Scientist: How does the starting antibody Fv sit on its target, the nucleoside diphosphate kinase regulator?

Target: MIKQNVPKEILITEANLKRLEGIIQYAPISNEHQKDNLERLSEDLERATVVDSKDIPPDVVTINSTLQIRDLDSGEEMMFTVVLPSNADVSQGRISLLAPVGSAVVGYRSGDVVEWCVPAGLKRLKIERVLYQPEAAGDLDE

Starting design: VH: QVQLVQSGAEVRKPGASVKVSCKASGDTFTNYLLSWVRQAPGQGLEWMGGIILSIGRANYAQAFQGRVTITANESTSTAYMELSSLRSEDTAIYYCARQAGSILSDMYWGAGTLVTVSS VL: DIQMTQSPSTLSASIGDRVTITCRASEGNGDYLAWYQQKPGKAPKLLIYKASNLKSGAPSRFSGSGSGTDFTLTISSLQPDDFATYYCQQQYNVYETFGGGTKLEIK

This is the structural model for those sequences.
Amino acid sequence: MIKQNVPKEILITEANLKRLEGIIQYAPISNEHQKDNLERLSEDLERATVVDSKDIPPDVVTINSTLQIRDLDSGEEMMFTVVLPSNADVSQGRISLLAPVGSAVVGYRSGDVVEWCVPAGLKRLKIERVLYQPEAAGDLDE
Amino acid sequence: QVQLVQSGAEVRKPGASVKVSCKASGDTFTNYLLSWVRQAPGQGLEWMGGIILSIGRANYAQAFQGRVTITANESTSTAYMELSSLRSEDTAIYYCARQAGSILSDMYWGAGTLVTVSS
Amino acid sequence: DIQMTQSPSTLSASIGDRVTITCRASEGNGDYLAWYQQKPGKAPKLLIYKASNLKSGAPSRFSGSGSGTDFTLTISSLQPDDFATYYCQQQYNVYETFGGGTKLEIK
Repeated sequence: MIKQNVPKEILITEANLKRLEGIIQYAPISNEHQKDNLERLSEDLERATVVDSKDIPPDVVTINSTLQIRDLDSGEEMMFTVVLPSNADVSQGRISLLAPVGSAVVGYRSGDVVEWCVPAGLKRLKIERVLYQPEAAGDLDE
Repeated sequence: QVQLVQSGAEVRKPGASVKVSCKASGDTFTNYLLSWVRQAPGQGLEWMGGIILSIGRANYAQAFQGRVTITANESTSTAYMELSSLRSEDTAIYYCARQAGSILSDMYWGAGTLVTVSS
Repeated sequence: DIQMTQSPSTLSASIGDRVTITCRASEGNGDYLAWYQQKPGKAPKLLIYKASNLKSGAPSRFSGSGSGTDFTLTISSLQPDDFATYYCQQQYNVYETFGGGTKLEIK
């Protein structure tokens, strides 16, 4: 069971919401941790504030955003682009929205601390920065 | 050992364009940012633009918007910077620089490419 | 673009001096700031990453501090090899702008 100390409001575009709802509906569930992470994402989407693409703050993690995170336990940092599952390629830094870390970060902002479930327990990560957001760059059909 | 190998020196006339290449060799590919930085004689370092290699998305300094184009070929591990409408003030050494993945301590610089613009 | 204001632009100092160079960002960038050393005819060399972390192999007399908008590079006891130009660079976003540089000259 994942516990959130404080529920956080996420921000999402209508386009991203529709895409994410579709992806979650057909997501294959292969283990308990994946299930927990996707259920948390579904709950976040239910509470999300929906905004137009032109109004989304540039530091919000949207589909196809490139971001840096820090694992608060190990201090390790990771840079990746969160993408639709069909575009995933870990060797190129494209991480699926269905992967644990991908599902944990969408809709959150720079400075936010998010949690996700892994086999070793609950991991805490901080979103350090959003380096690229399609909406802020004017790339609205990605 | 990772190296960034840049193309050779170029001489151009004003109004022309130049395209400089930067190939990563000996590399273990990770997600990273690749930047182009120039330095005119006796001047400081000037960031021109960069590219997010994972998605091929280029970003440019305001001073170069409209004159510079940065691209990459993922299969050959090569990035390119093309500067158009050259002026004598564009005479400089052009560097590519790359940080490996998320590890900021792993910053690699090319040796630079001298571009000379003279009439 | 985040503007980086570096000072002083030129610094004259003697061997053994303690030297401090500052860099100010126009917007907060956390601790995503690098310091480079550059000698004539050479590419810049990374000295400090993420504001305060000394690059492996760099002399321990170099240290960095700061976060947000105000950053410093300190050389505790200046050596002959340290006469060079120093640059800060913000790395918070993809617009990785540099400070104007500080030329450190022998007095």

Colleague: All structures and binding effects here are computed by a model, not measured. Numbering is sequential along each chain; H: and L: mark the heavy and light chains, and target residues have no prefix.

H:I52, H:I55 and H:R57 in CDR-H2 gather around Y132, with H:R57 also pairing with D139. H:L33 and H:S102 rest against M79. On the light side, L:Y32 lies against E128 and R129, the CDR-L3 backbone hydrogen-bonds to R129, and L:V94 meets L131.

Scientist: Is L:V94->P tolerated without loss of predicted affinity?

Colleague: Yes, and predicted affinity even improves greatly. This becomes the parent, the design that subsequent swaps build on. Proline keeps the L131 contact and may stiffen CDR-L3 in a useful shape. Hydrogen bonds form from H:N59 to the L131 backbone and from H:G101 to R129, while those from H:S54 to T81 and L:Y92 to R129 disappear.

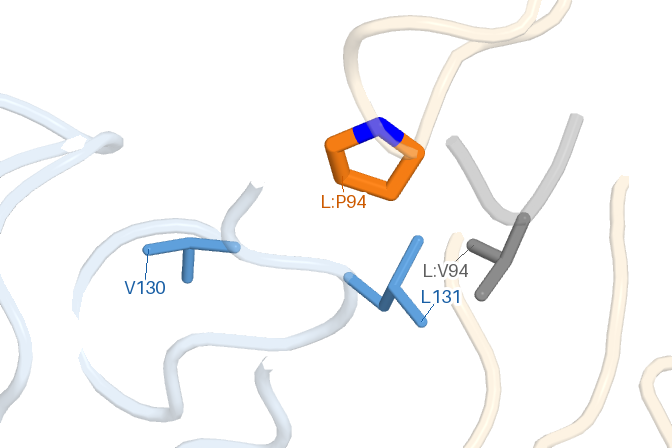
L:V94->P beside V130 and L131, with the old side chain gray, the new one orange and target residues blue. These views use one predicted model apiece and draw its polar contacts as dashes; the text goes by what most predictions agree on, which may be fewer bonds.

Scientist: What does H:N59->D + L:Y32->R + L:N93->L + L:E96->P do to binding?

Colleague: It sharply weakens predicted binding, leaving no reliable pose. In the parent, H:N59 bonds to L131, L:Y32 contacts Q68, E128 and R129, and the other two only graze the target. Arginine near R129 could be repelled, but no single swap can be blamed.

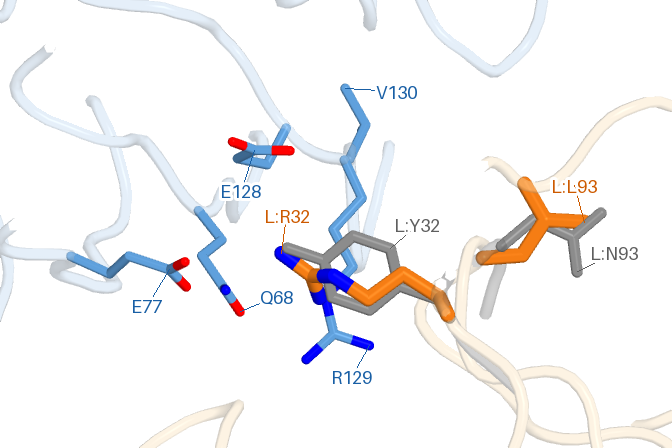
L:Y32->R and L:N93->L laid onto the parent's pose, near Q68, E77, E128, R129 and V130.

Scientist: Is H:S54->N affinity-enhancing, affinity-reducing or neutral?

Colleague: Affinity-reducing, by prediction. This CDR-H2 residue trades faint contact with Q92 and R94 for faint contact with M79, and H:I55 leaves R94. The larger amide may displace the loop.

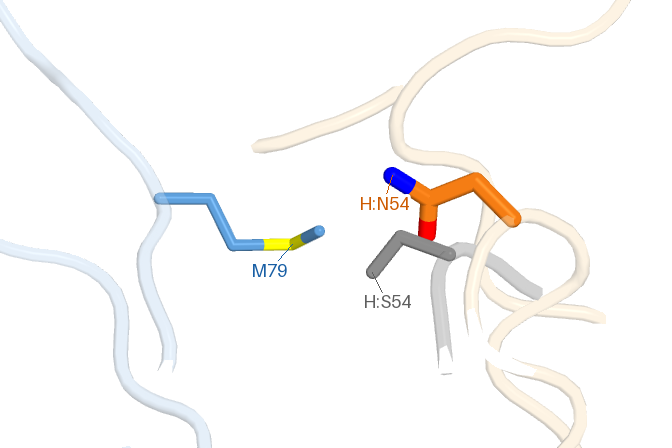
H:S54->N near M79, with the old binder laid onto the new pose.

Scientist: Is H:R57->Y tolerated?

Colleague: No, much of the predicted affinity is lost. Arginine lies against Y132 in the parent, whereas this candidate cannot be placed with confidence. Positive charge probably suits the target's acidic tail.

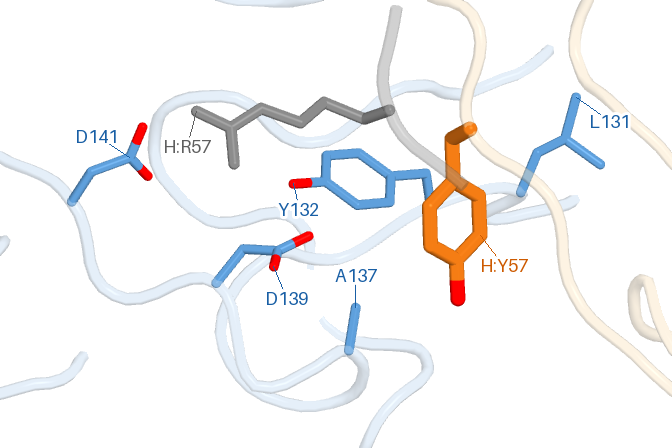
H:R57->Y with L131, Y132, A137, D139 and D141.

Scientist: What does H:I52->V + L:N93->G do?

Colleague: Nothing notable; modelled binding holds steady and the parent stays. The shorter H:V52 meets L131 instead of T66 and Y132, while L:G93 only brushes D59 and V130. L:E27 gains a salt bridge to R109, but H:I55 leaves T81 and R94, so gains and losses may cancel.

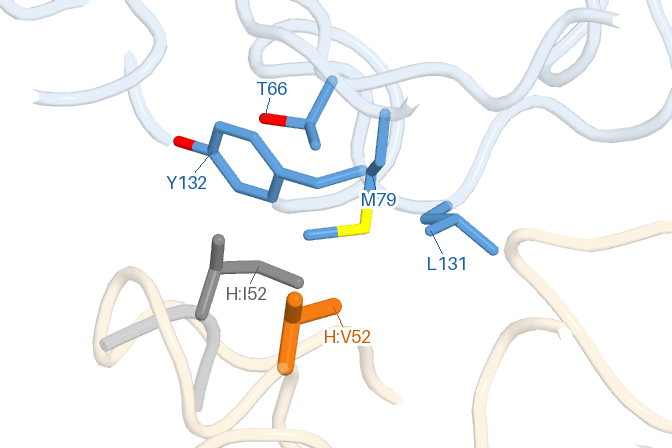
H:I52->V among T66, M79, L131 and Y132.

Scientist: How would you classify L:P94->T?

Colleague: Strongly affinity-reducing in the model. Proline's packing against L131 gives way to an uncertain pose. Threonine and the original valine are similarly shaped and both fare far worse, suggesting that proline's ring and backbone restraint matter.

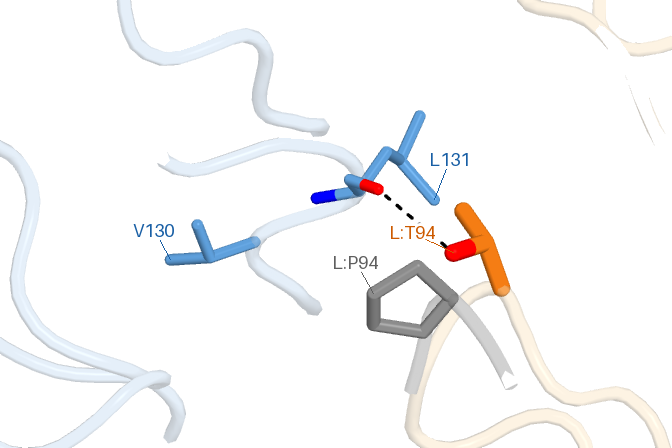
L:P94->T beside V130 and L131.

Scientist: Is H:I52->V + L:D31->E tolerated?

Colleague: Yes, with predicted affinity essentially unchanged, so it is not kept. In CDR-L1, the longer glutamate reaches K126 for a salt bridge where aspartate has no steady partner. Valine again moves to L131 and H:I55 loses T81 and R94, possibly offsetting that gain.

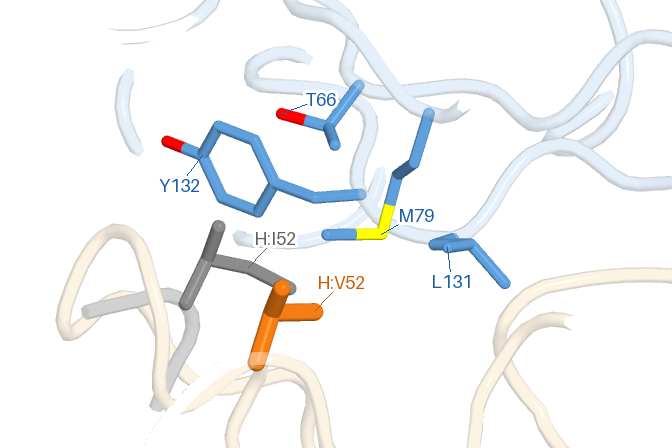
H:I52->V with T66, M79, L131 and Y132.

Scientist: What does H:Q99->E + L:D31->E do to binding?

Colleague: It strengthens predicted binding, and this candidate becomes the parent. H:Q99 in CDR-H3 has no stable contact, but glutamate forms a salt bridge with R129. The pose shifts, bringing H:I103 to Q68 and E77 and taking H:I55 off T81, R94 and Y132. L:E31 has no steady partner here, so the R129 bridge is the likelier cause, though the swaps arrive together.

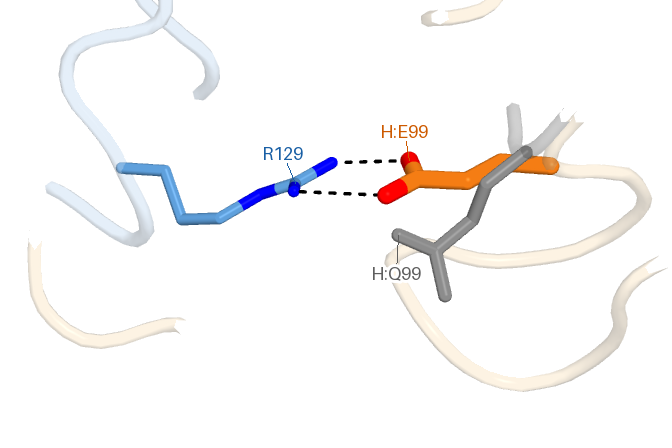
H:Q99->E near R129, with the old binder laid onto the new pose.

Scientist: Which class does H:L34->I fall into?

Colleague: Affinity-reducing, as computed. Neither side chain at this CDR-H1 position holds the target, so the effect looks indirect. H:I52 moves from M79 to T66, and H:I103 loses its Q68 packing and E77 hydrogen bond.

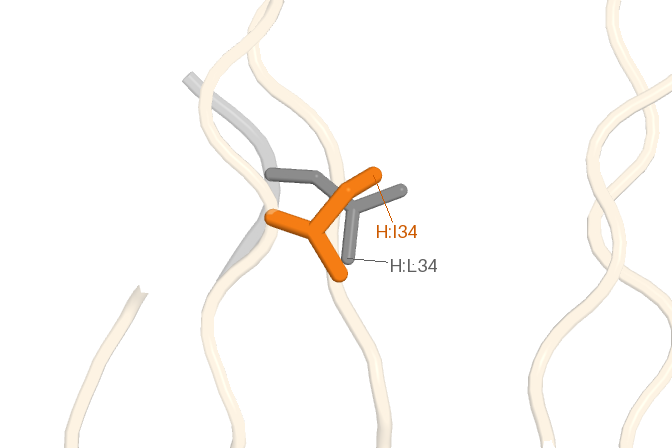
H:L34->I, with no target residue close enough to draw.

Scientist: Is H:E99->L tolerated?

Colleague: No, predicted affinity falls. Leucine cannot form the R129 salt bridge and finds no replacement contact. The pose shifts, with H:I52 leaving M79 and L131. This supports a role for negative charge at H:99.

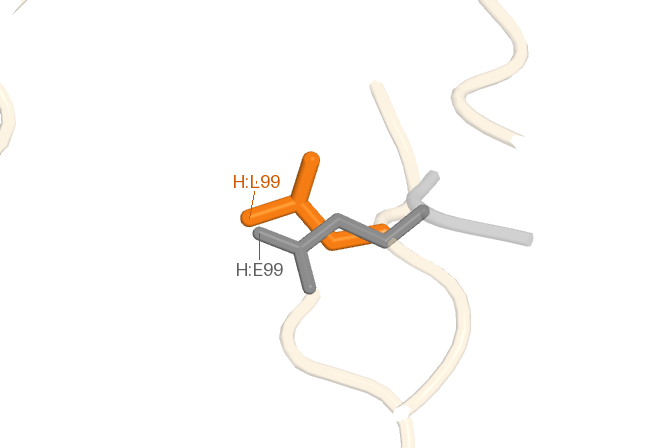
H:E99->L, with the old binder laid onto the new pose and no target residue close enough to draw.

Scientist: What does H:S102->R do?

Colleague: It greatly weakens modelled binding. Serine in this CDR-H3 position just grazes E77. Arginine bonds to Q68 through its backbone but gains no salt bridge, and neighboring H:I103 loses Q68 and E128. The bulk may unseat the loop.

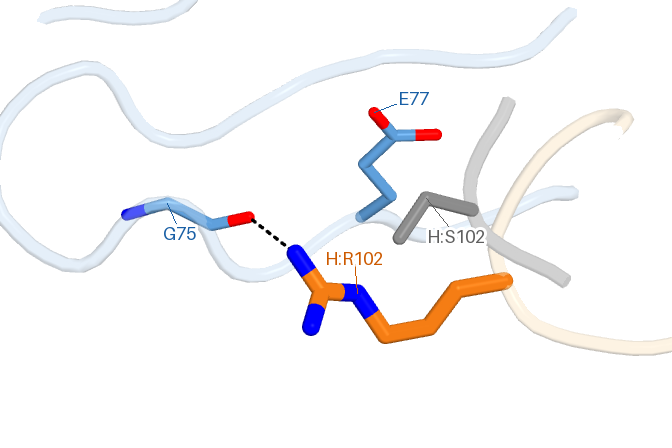
H:S102->R near G75 and E77.

Scientist: How would you classify H:R57->I + H:L104->W?

Colleague: Strongly affinity-reducing in the prediction, with no dependable pose. The parent's H:R57 lies on Y132 and pairs with D139, while H:L104 rests against R129. Lost charge, crowding by tryptophan or both could be responsible.

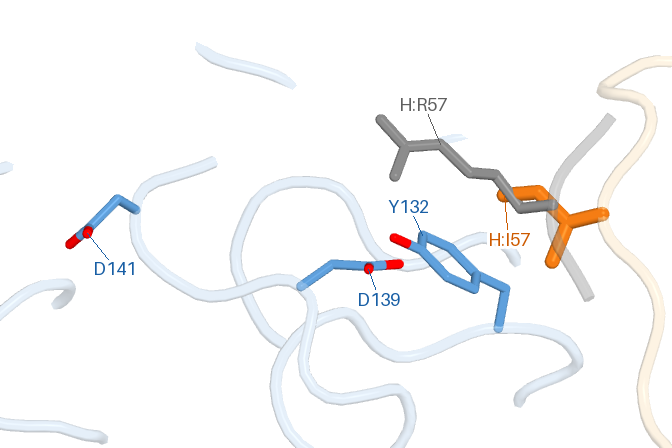
H:R57->I near Y132, D139 and D141.

Scientist: Is H:I52->V + L:N93->G tolerated in the current parent?

Colleague: Yes, expected affinity is about the same, and the parent stays. Valine preserves the M79 and L131 contacts, while glycine loosens the contact with P58. H:I55 regains Y132 as L:Y95 loses A136, apparently an even trade.

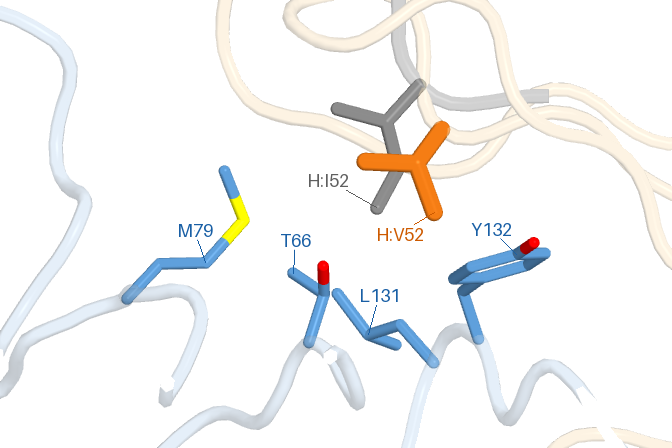
H:I52->V beside T66, M79, L131 and Y132.

Scientist: What does L:K50->G do to binding?

Colleague: It weakens predicted binding. This CDR-L2 lysine sits near the like-charged R70 but forms a salt bridge with E128. Glycine removes both interactions, suggesting that the attraction outweighs the repulsion.

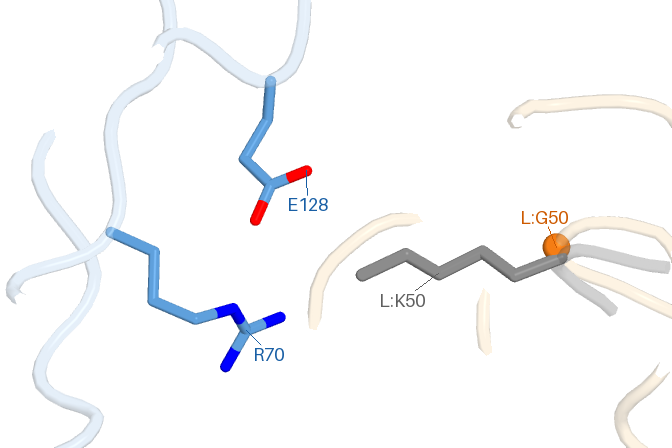
L:K50->G with R70 and E128.

Scientist: Is H:A58->M enhancing, reducing or neutral?

Colleague: It reduces computed affinity. Alanine in CDR-H2 lightly touches Y132 and A137, while methionine makes no lasting contact. The salt bridges from H:R57 to D139 and L:K50 to E128 disappear, perhaps because the added bulk alters how the Fv sits.

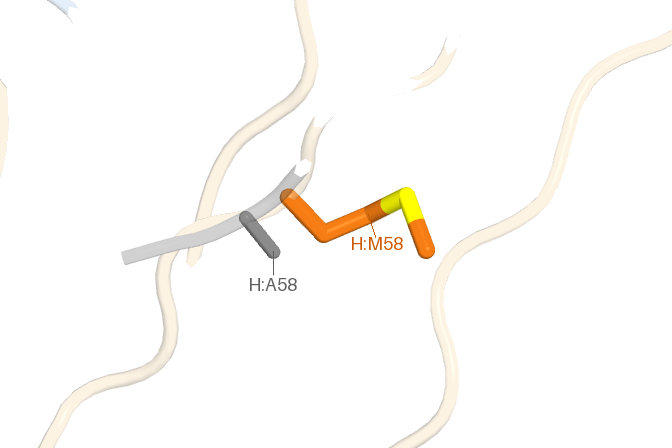
H:A58->M, with no target residue near enough to show.

Scientist: Is H:L34->I + H:I52->V + L:G30->V + L:N93->G tolerated?

Colleague: Yes, predicted affinity even improves, and all four enter the parent. L:G93 exchanges asparagine's P58 packing for a backbone hydrogen bond to R129, possibly helped by glycine's flexibility. H:V52 keeps L131 but loses M79, and positions H:34 and L:30 have no steady target contact before or after. L:Q91 also settles against R129, and L:Y92 against P58.

H:L34->I alone is unfavorable, the H:52 and L:93 pair is neutral, and L:G30->V is not seen alone, so the credit goes to the combination.

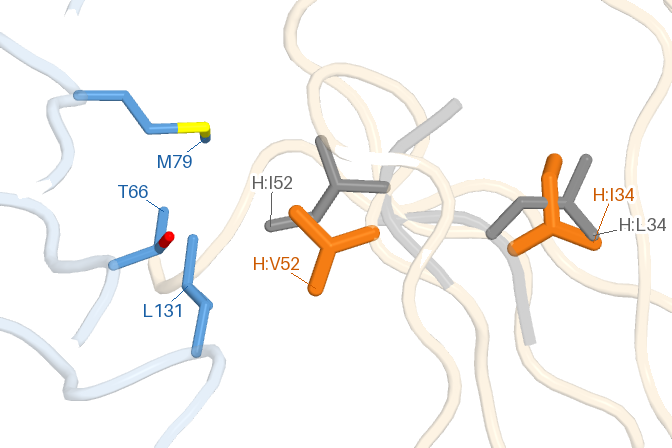
H:I52->V and H:L34->I, with T66, M79 and L131.

Scientist: What does H:I55->T do?

Colleague: It strengthens predicted binding and is kept. Isoleucine rests on Y132, whereas threonine merely brushes T81. H:N59 now lies against Y132, H:V52 moves from L131 to T66, and H:N31 bonds to the M79 backbone, although H:R57 loses its D139 bridge. A smaller, more polar residue may let its neighbors fit better.

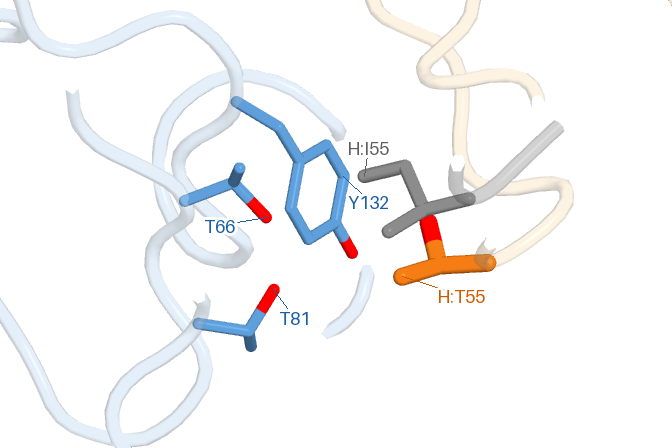
H:I55->T among T66, T81 and Y132.

Scientist: Which design comes out best overall?

Colleague: That last candidate, predicted to bind far better than the start and with a confident pose. It carries H:L34->I + H:I52->V + H:I55->T + H:Q99->E + L:G30->V + L:D31->E + L:N93->G + L:V94->P.

Final design: VH: QVQLVQSGAEVRKPGASVKVSCKASGDTFTNYLISWVRQAPGQGLEWMGGIVLSTGRANYAQAFQGRVTITANESTSTAYMELSSLRSEDTAIYYCAREAGSILSDMYWGAGTLVTVSS VL: DIQMTQSPSTLSASIGDRVTITCRASEGNVEYLAWYQQKPGKAPKLLIYKASNLKSGAPSRFSGSGSGTDFTLTISSLQPDDFATYYCQQQYGPYETFGGGTKLEIK

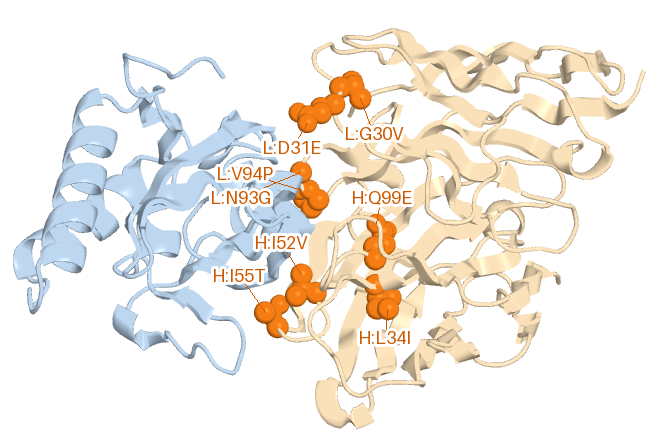
The final complex, with the target pale blue, the binder pale orange and side chains that differ from the start as orange spheres.

Scientist: What does this target want from a binder?

Colleague: The predictions favor surrounding R129 with acids at H:99 and L:96, packing from H:L104 and L:Q91, and backbone hydrogen bonds from L:G93 and L:P94. Proline at L:94 has the clearest single-swap support. Nearby, L:Y32 and the positive L:K50 hold E128, while L:E31 pairs with K126.

At Y132, they favor H:N59 and the long, positive H:R57, which also reaches E142 in the final design, with a small polar residue at H:55.

They disfavor removing the charges at H:57, H:99 or L:50, replacing the proline with valine or threonine, and the larger side chains tried at H:54, H:58 and H:102. They also favor judging swaps in context, since one that hurts alone can belong to a better combination.